# Design review: a helical minibinder against Csa5

This site on the type I-A CRISPR-associated protein Csa5, from a Candidatus Bathyarchaeota archaeon, poses a problem of mixed chemistry. Aliphatic side chains and tyrosines lie among glutamates, lysines and arginines, with the polar start of the chain nearby. The 82-residue, three-helix binder has to cover the greasy surface without leaving polar groups buried and unpartnered.

Target sequence: MSKLYDLFSNPAVESFGRALRYALMTCEDYASLIELEYVETPVEFAESLKKFIRRYDACARRYERETGQRSYRPNEAELDELVRLTEEYKVRTVCSALIAHALVRPAKEE

Starting binder: MSREEELERLKEEVRRAEAEYNRALAESVREEGSEASSRRIERANRRMVRAVRRYRRANGGRMPREVYREQREALHRLHEAL

Here is the predicted structure of the unmutated complex.
Amino acid sequence: MSKLYDLFSNPAVESFGRALRYALMTCEDYASLIELEYVETPVEFAESLKKFIRRYDACARRYERETGQRSYRPNEAELDELVRLTEEYKVRTVCSALIAHALVRPAKEE
Amino acid sequence: MSREEELERLKEEVRRAEAEYNRALAESVREEGSEASSRRIERANRRMVRAVRRYRRANGGRMPREVYREQREALHRLHEAL
Repeated sequence: MSKLYDLFSNPAVESFGRALRYALMTCEDYASLIELEYVETPVEFAESLKKFIRRYDACARRYERETGQRSYRPNEAELDELVRLTEEYKVRTVCSALIAHALVRPAKEE
Repeated sequence: MSREEELERLKEEVRRAEAEYNRALAESVREEGSEASSRRIERANRRMVRAVRRYRRANGGRMPREVYREQREALHRLHEAL
């Protein structure tokens, strides 16, 4: 069984994949996805996700200001779980799961 | 082979690897995250990382900016198709 396939149902992967998808849809944030394509170490992974969170927060605040609607925001517990997953799985596998999830709507979960 | 020719060859390898990776992502969508599509993504990802690493070693650690722009456009097209 593919390790990537196992990660598709992981709650932290789903949560952050959704955030990446929303950033893509609302702010055209392809930079976060491309950064994840080239991450090779757990340190780079954590730094990339922290940069995404800061970038997304700015995007979310703008969206909320302009539309009056709340935006989805990932939380720190989910970040911690993703970092722990890079100790259990290869970093590249975790990154690929996030990228795939951001581009692919979950068929069965909302 | 000149350094410039080698860098261009390595850049083209990155382009091919990115194209395979994007195709694997698109297939994963159509197959709803099937085990087979996930394996293709993992294989394409390993190829992509290797190609980028080889380019960076030859280019003073720097990313191929042209390929970076092309990938951004490709992901945009993929996202709109989904």

Every structure and every effect on binding described here comes from computational prediction, with no laboratory test behind it. Each round edits the baseline, the best design so far. Target residues are labelled as such, and all others belong to the binder.

## Round 1: Ser38 to Asp

Ser38, in helix 2, rests against target Leu4 and Tyr5. Were the binder to take on Asp here, the predicted result would be a large improvement in binding, and this variant becomes the baseline.

Asp38 hydrogen-bonds to target Ser2 and the backbone of target Lys3. A carboxylate probably suits the hydroxyl and free backbone NH groups near the start of a helix. The binder also shifts, giving up the contacts of Glu18 and Tyr68 with target Tyr38, and of Tyr21 with target Glu37.

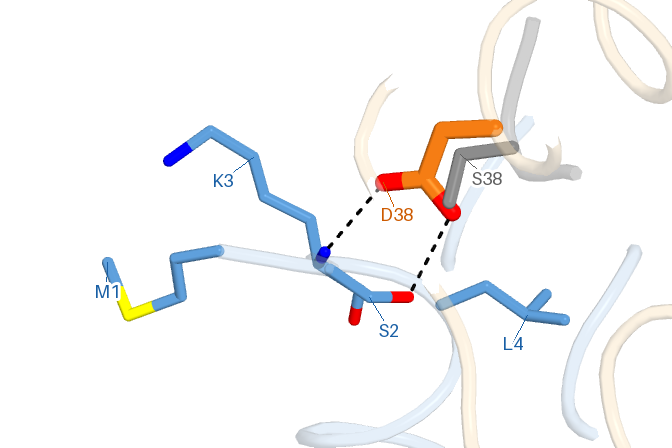
Ser38 to Asp beside target Met1 through Leu4, with the old binder laid onto the new pose, the old side chain gray, the new one orange and target residues blue. Dashes in these pictures mark polar contacts in a single prediction; the text goes by what most predictions agree on, which may be fewer bonds.

## Round 2: Leu25 to Gly, Met63 to Tyr, Leu75 to Phe

Leu25, in helix 1, covers target Ser96, Ile99 and Ala100. Loop residue Met63 meets target Ile34 and Tyr38, and Leu75, in helix 3, meets target Leu103. When these edits are modeled, the complex is greatly destabilized, so the baseline stays.

No reliable binding arrangement emerges. Glycine removes packing surface and favors helices poorly, while the aromatics may crowd their sites, but the effects cannot be separated.

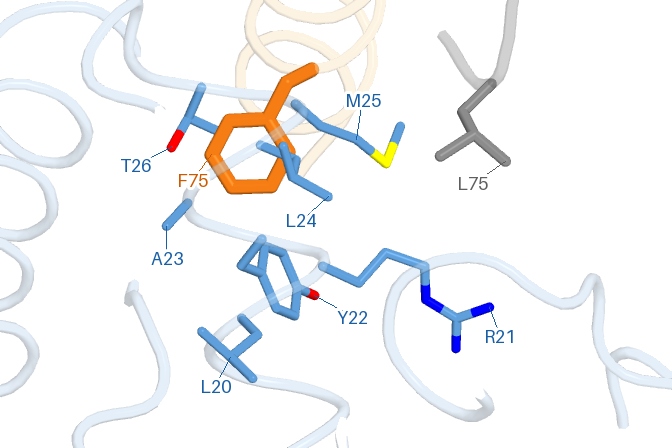
Leu75 to Phe, laid onto the baseline pose near target Leu20 through Thr26.

## Round 3: Glu18 to Asp, Val29 to Ala, Asn45 to Leu

In helix 1, Glu18 sits near the like charge of target Glu37, and Val29 touches target Phe8. Asn45, in helix 2, hydrogen-bonds to target Arg92. The predicted effect is strongly unfavorable for binding, and the edits are dropped.

The binder's placement becomes uncertain. Leucine's side chain cannot replace asparagine's hydrogen bond, although either shortened residue could also contribute.

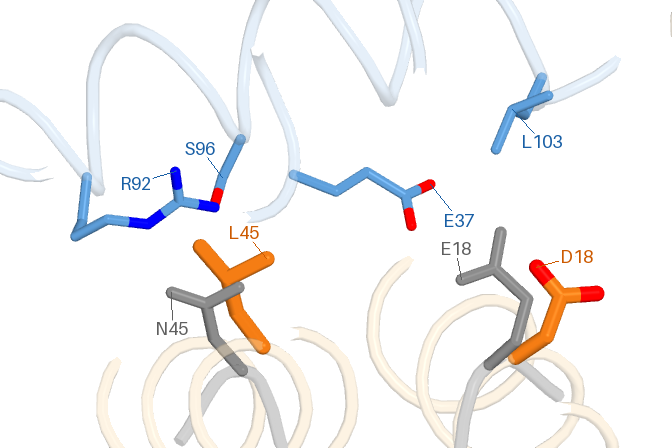
Asn45 to Leu and Glu18 to Asp, laid onto the baseline pose with target Glu37, Arg92, Ser96 and Leu103.

## Round 4: Ser28 to His

Ser28, in helix 1, only grazes target Leu4. Were the binder to take on His, the expected result would be a loss of binding, so Ser stays.

His28 lies against target Leu4 and hydrogen-bonds to target Ser2, while contacts with target Glu37 and Tyr38 appear elsewhere. These gains do not explain the outcome, and they caution against judging a design by added contacts alone.

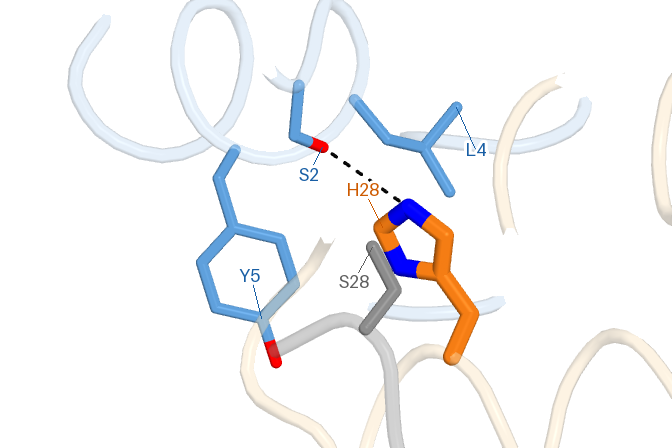
Ser28 to His beside target Ser2, Leu4 and Tyr5.

## Round 5: Met48 to Gly, Arg69 to Lys, Leu78 to Tyr

Met48, in helix 2, lies against target Glu37. In helix 3, Arg69 brushes target Tyr30 and Leu78 meets target Arg105. When this set is modeled, the complex is severely destabilized, and none of it is kept.

The variant has no dependable pose. Plausible causes are the gap and added flexibility from glycine, or the bulk of tyrosine.

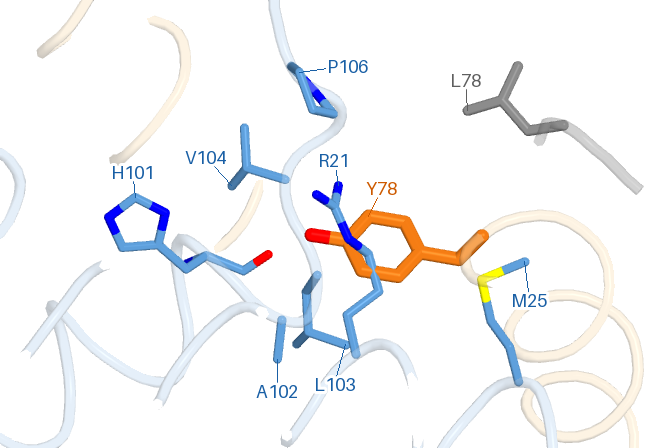
Leu78 to Tyr, laid onto the baseline pose near target Arg21, Met25 and His101 through Val104.

## Round 6: Val29 to Ser, Leu75 to Arg

Val29 and Leu75 make nonpolar contacts with target Phe8 and Leu103, respectively. The computed effect is strongly unfavorable for binding, and the baseline stands.

No convincing complex forms. Both edits put polar groups against greasy surface, where shedding water is likely to cost more than it returns.

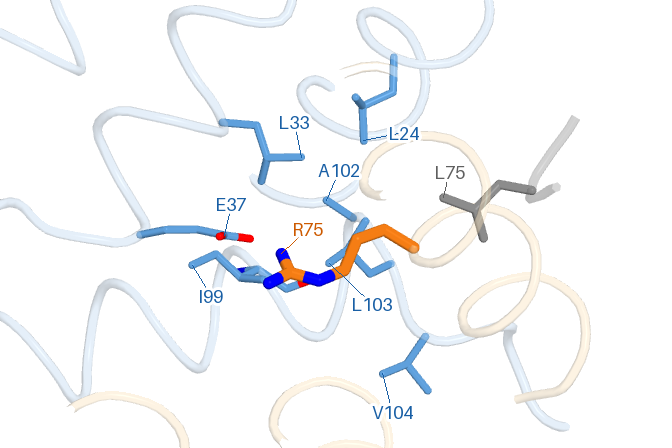
Leu75 to Arg, laid onto the baseline pose near target Leu24, Leu33, Glu37 and Leu103.

## Round 7: Tyr68 to Lys

Tyr68, in helix 3, lies across target Tyr30, Ile34 and Glu37, hydrogen-bonding to the last. Were the binder to take on Lys, predicted binding would be about the same, so Tyr remains.

Lys68 still meets target Tyr30 and Ile34 and forms a salt bridge with target Glu37. Its hydrocarbon stem and charged tip seem to stand in for the ring and hydroxyl.

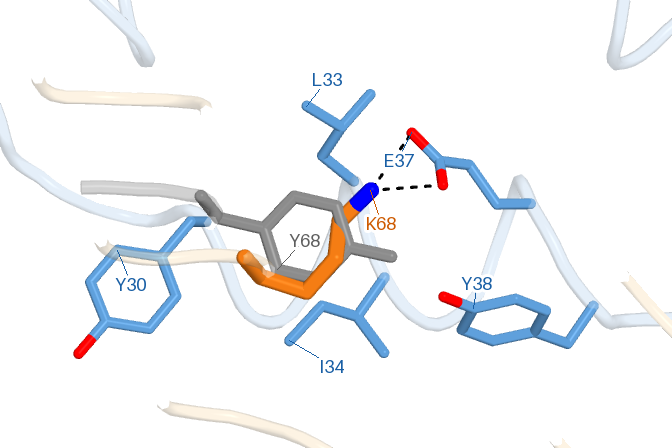
Tyr68 to Lys among target Tyr30, Leu33, Ile34, Glu37 and Tyr38.

## Round 8: Arg69 to Lys

Arg69 makes only glancing contact with target Tyr30. When Lys is modeled here alone, the complex is essentially unaffected, and the baseline keeps Arg.

Lys69 preserves the charge and settles against target Tyr30. This tolerance suggests that the loss in round 5 involves position 48, position 78 or both.

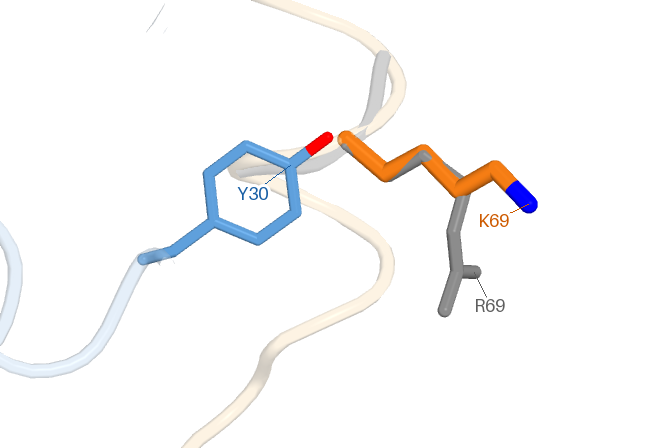
Arg69 to Lys beside target Tyr30.

## Round 9: Arg56 to Ala

Arg56, in helix 2, hydrogen-bonds to target Tyr38. The predicted effect is strongly unfavorable for binding, so Arg is retained.

Ala56 has no consistent contact with the target. The position probably needs a long side chain that can deliver a hydrogen-bond donor across the gap.

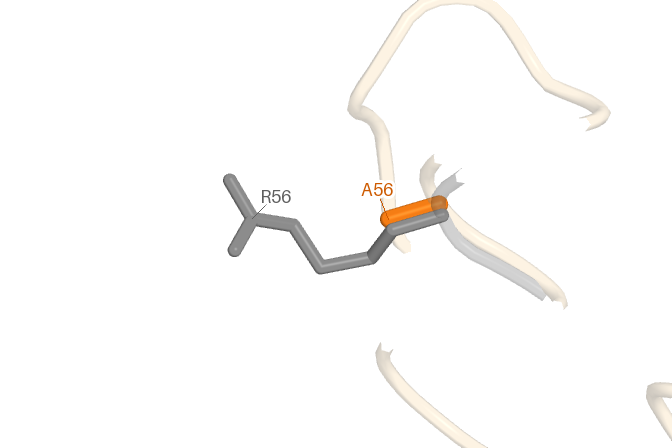
Arg56 to Ala, with the old binder laid onto the new pose and no target residue near enough to draw.

## Round 10: Leu25 to Gly, Glu32 to Lys

Leu25 sits on target Ser96, Ile99 and Ala100, and loop residue Glu32 leans on target Tyr5. Were the binder to take on both edits, a large loss of binding would be expected, and neither is kept.

The binder cannot be placed reliably. Gly25 is shared with round 2 and is the natural suspect, but the charge reversal may matter too.

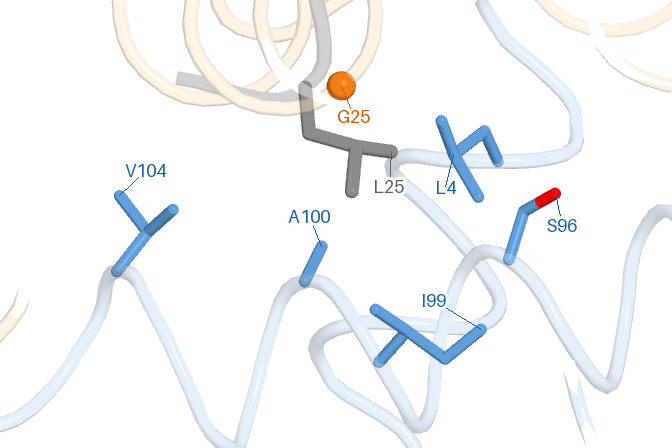
Leu25 to Gly near target Leu4, Ser96, Ile99, Ala100 and Val104.

## Round 11: Leu25 to Ile, Val52 to Ile

Leu25 covers that same patch, while Val52, in helix 2, touches target Tyr38. When the two isoleucines are modeled, the complex is stabilized, and both enter the baseline.

Ile25 keeps target Ser96 and Ala100 and trades target Ile99 for Leu103. Ile52 stays on target Tyr38, and Gln71 gains a hydrogen bond to target Glu37. Reshaped nonpolar side chains may fit more closely, though neither edit can be credited alone.

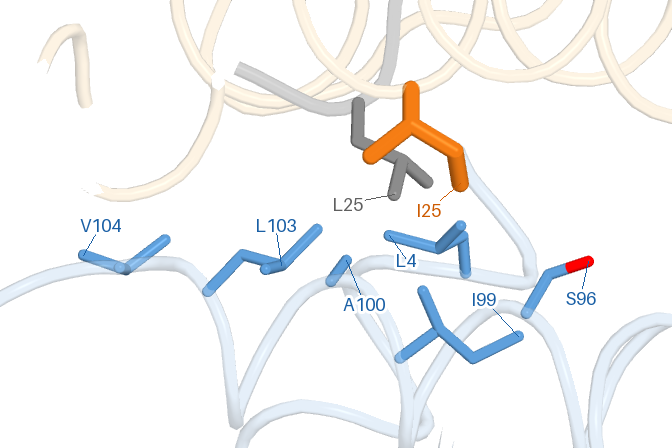
Leu25 to Ile near target Ser96, Ile99, Ala100 and Leu103.

## Round 12: Gly33 to Val, Asp38 to Asn, His76 to Tyr

Loop residue Gly33 skims target Ser2 and Tyr5. Asp38 hydrogen-bonds to target Ser2 and Lys3, as does His76, in helix 3, to target Tyr30. The computed effect is strongly unfavorable for binding, and the set is dropped.

No trustworthy pose remains. Valine may strain the loop, neutral asparagine may hold the target backbone less well, and tyrosine may be too large.

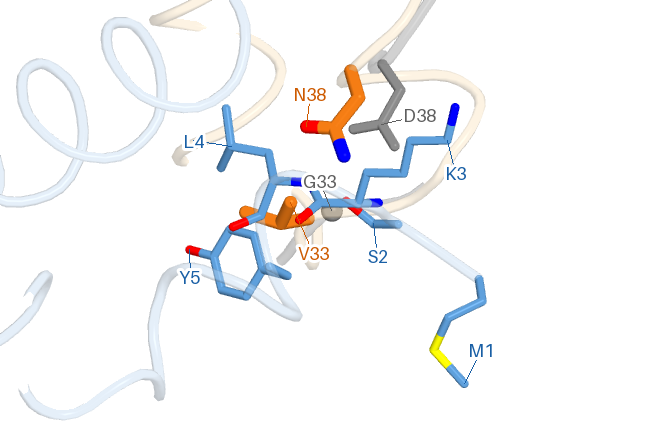
Asp38 to Asn and Gly33 to Val, laid onto the baseline pose beside target Met1 through Tyr5.

## Round 13: Ile41 to Leu, Ile52 to Val, Val67 to Leu

In helix 2, Ile41 touches target Leu4 and Ile52 touches target Tyr38. Val67, in helix 3, has no lasting target contact. Were the binder to take on all three edits, predicted binding would improve, and they are carried forward.

Leu41 reaches both target Leu4 and Ser96. Val52 keeps target Tyr38, which Leu67 grazes and Tyr68 regains. Arg56 gains a hydrogen bond to that tyrosine's backbone and a salt bridge with target Glu44, while Glu35 releases target Met1. The benefit may lie in this wider adjustment, which evidently does not require Ile52.

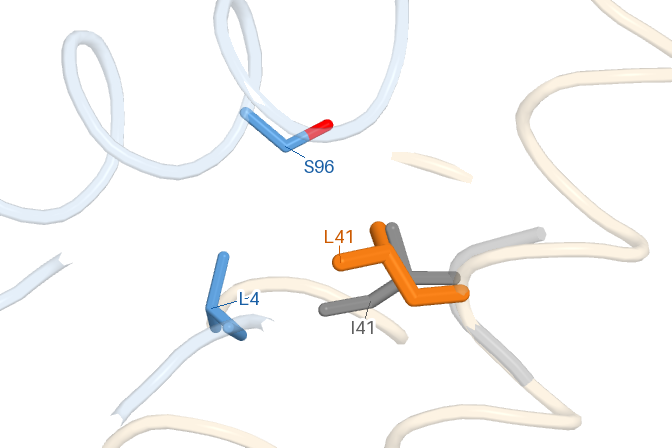
Ile41 to Leu with target Leu4 and Ser96.

## Round 14: Asp38 to Glu, Arg72 to Leu

Asp38 engages target Ser2 and Lys3. Arg72, in helix 3, forms a salt bridge with target Glu28 and rests on target Tyr30. When the pair is modeled, the complex is destabilized, leaving the baseline unchanged.

Glu38 keeps the backbone hydrogen bond but loses the one to target Ser2. Leu72 keeps the packing without the salt bridge. Leu41 also leaves target Ser96, and His76 loses its hydrogen bond to target Tyr30. Lost polar pairing at either edited site could be responsible.

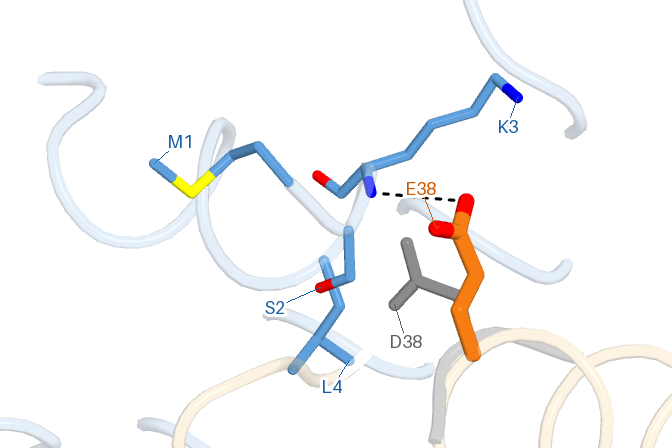
Asp38 to Glu beside target Met1 through Leu4.

## Round 15: Leu82 to Tyr

The C-terminal Leu82 lightly touches target Leu103, Val104 and Arg105. The predicted effect is strongly unfavorable for binding, so Leu stays.

Tyr82 brushes only target Arg105. Elsewhere, Arg56 loses its backbone hydrogen bond, Gln71 its packing against target Glu37, and Leu78 its contact with target Leu103, although Tyr21 gains a hydrogen bond to target Arg92. The local contacts do not explain so large an effect, which may reflect a broader disturbance.

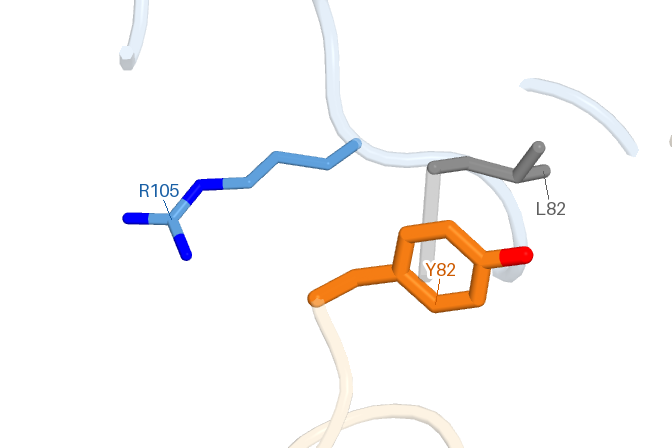
Leu82 to Tyr near target Arg105, with the old binder laid onto the new pose.

## Round 16: Ser34 to Met, Leu67 to Phe, Tyr68 to Leu

Loop residue Ser34 skims target Met1 and Ser2. Leu67 grazes target Tyr38, and Tyr68 covers target Ile34 and Tyr38. Were the binder to take on these edits, the predicted loss of binding would be large, and they are set aside.

Met34 and Phe67 make no persistent contact, and Leu68 keeps only target Ile34. Arg56 loses both its polar interactions. Loosening around target Tyr38 probably outweighs new contacts made by Glu18, Tyr21 and Ile25.

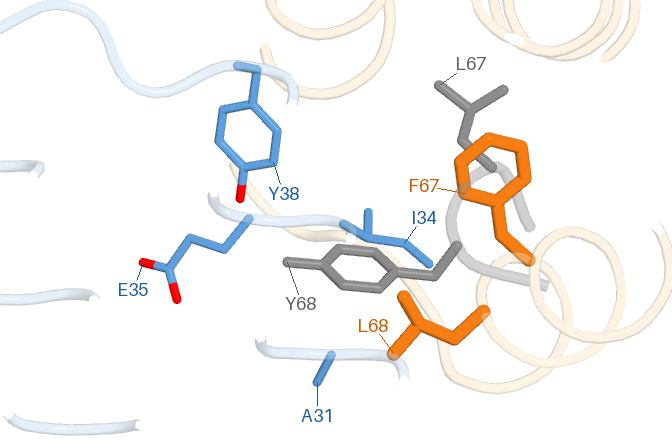
Tyr68 to Leu and Leu67 to Phe near target Ala31, Ile34, Glu35 and Tyr38.

## Round 17: Val29 to Ile, Arg56 to Val, Leu75 to Phe

Val29 now touches target Val104, Arg56 engages target Tyr38 and Glu44, and Leu75 meets target Tyr30 and Leu103. When the edits are modeled, the complex is greatly destabilized, and the baseline holds.

The binding arrangement is unresolved. Round 9 makes removal of Arg56 a likely cause, though Phe75 also features in the loss in round 2.

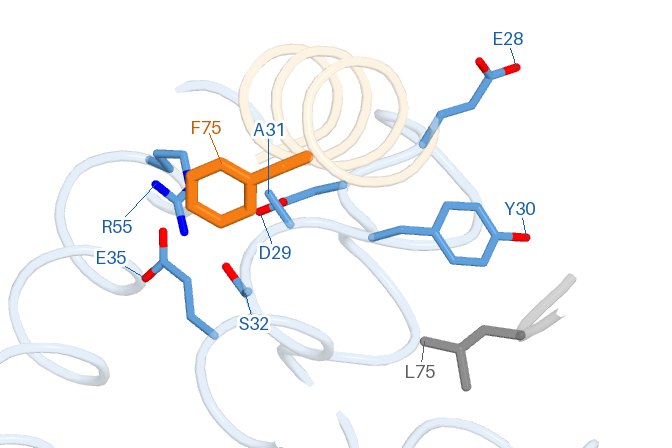
Leu75 to Phe, laid onto the baseline pose near target Glu28 through Ser32, Glu35 and Arg55.

## Round 18: Ile25 to Ser

Ile25 rests on target Ser96 and Ala100. The computed effect is strongly unfavorable for binding, so Ile stays.

The variant finds no credible pose. Together with the two Gly25 variants, this single edit suggests that the position needs substantial nonpolar bulk.

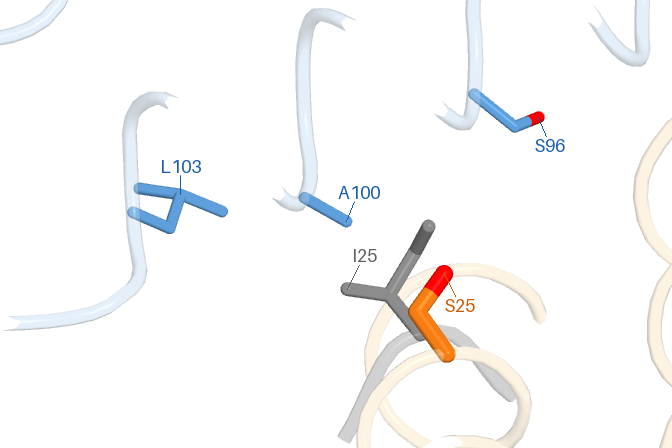
Ile25 to Ser, laid onto the baseline pose with target Ser96, Ala100 and Leu103.

## The resulting design: Ser38 to Asp, Leu25 to Ile, Ile41 to Leu, Val67 to Leu

The best design is the baseline from round 13. It is predicted to bind far better than the start, with a confidently modeled interface.

Final binder: MSREEELERLKEEVRRAEAEYNRAIAESVREEGSEASDRRLERANRRMVRAVRRYRRANGGRMPRELYREQREALHRLHEAL

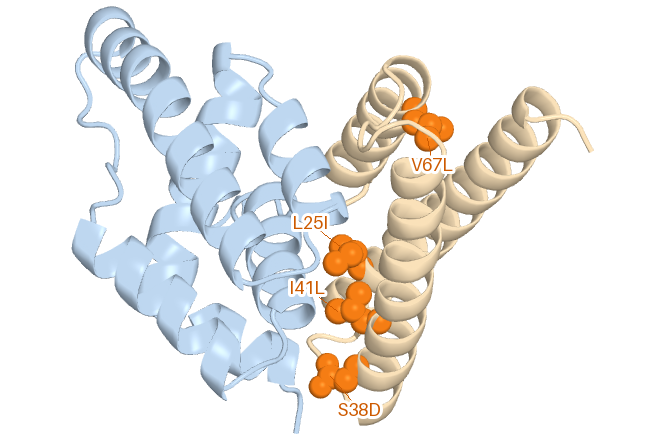
The whole final complex, with the target pale blue, the binder pale orange and side chains that differ from the start as orange spheres.

## What the predictions favor against Csa5

Single edits give the clearest guidance at three positions. The predictions favor a short carboxylate at 38, facing target Ser2 and the backbone of target Lys3; Asn and Glu fare worse there, though only tested alongside other edits. They favor a bulky aliphatic residue at 25, over target Ser96 and Ala100, and a long, positive donor at 56, reaching target Tyr38 and Glu44.

The remaining evidence comes mostly from combined edits and modeled contacts. It supports nonpolar side chains at 29, 41, 48, 52, 75 and 78, with Asn45, Arg72 and His76 as polar partners for target Arg92, Glu28 and Tyr30, respectively. Position 68 accepts Tyr or Lys on the round 1 baseline, each offering packing surface and a polar tip.

The predictions disfavor glycine or polar residues at the aliphatic contacts, shortening Arg56, and the rings tried at the lightly engaged positions 28 and 82. They favor matching the target's exposed polar groups and adjusting nonpolar shape in small steps.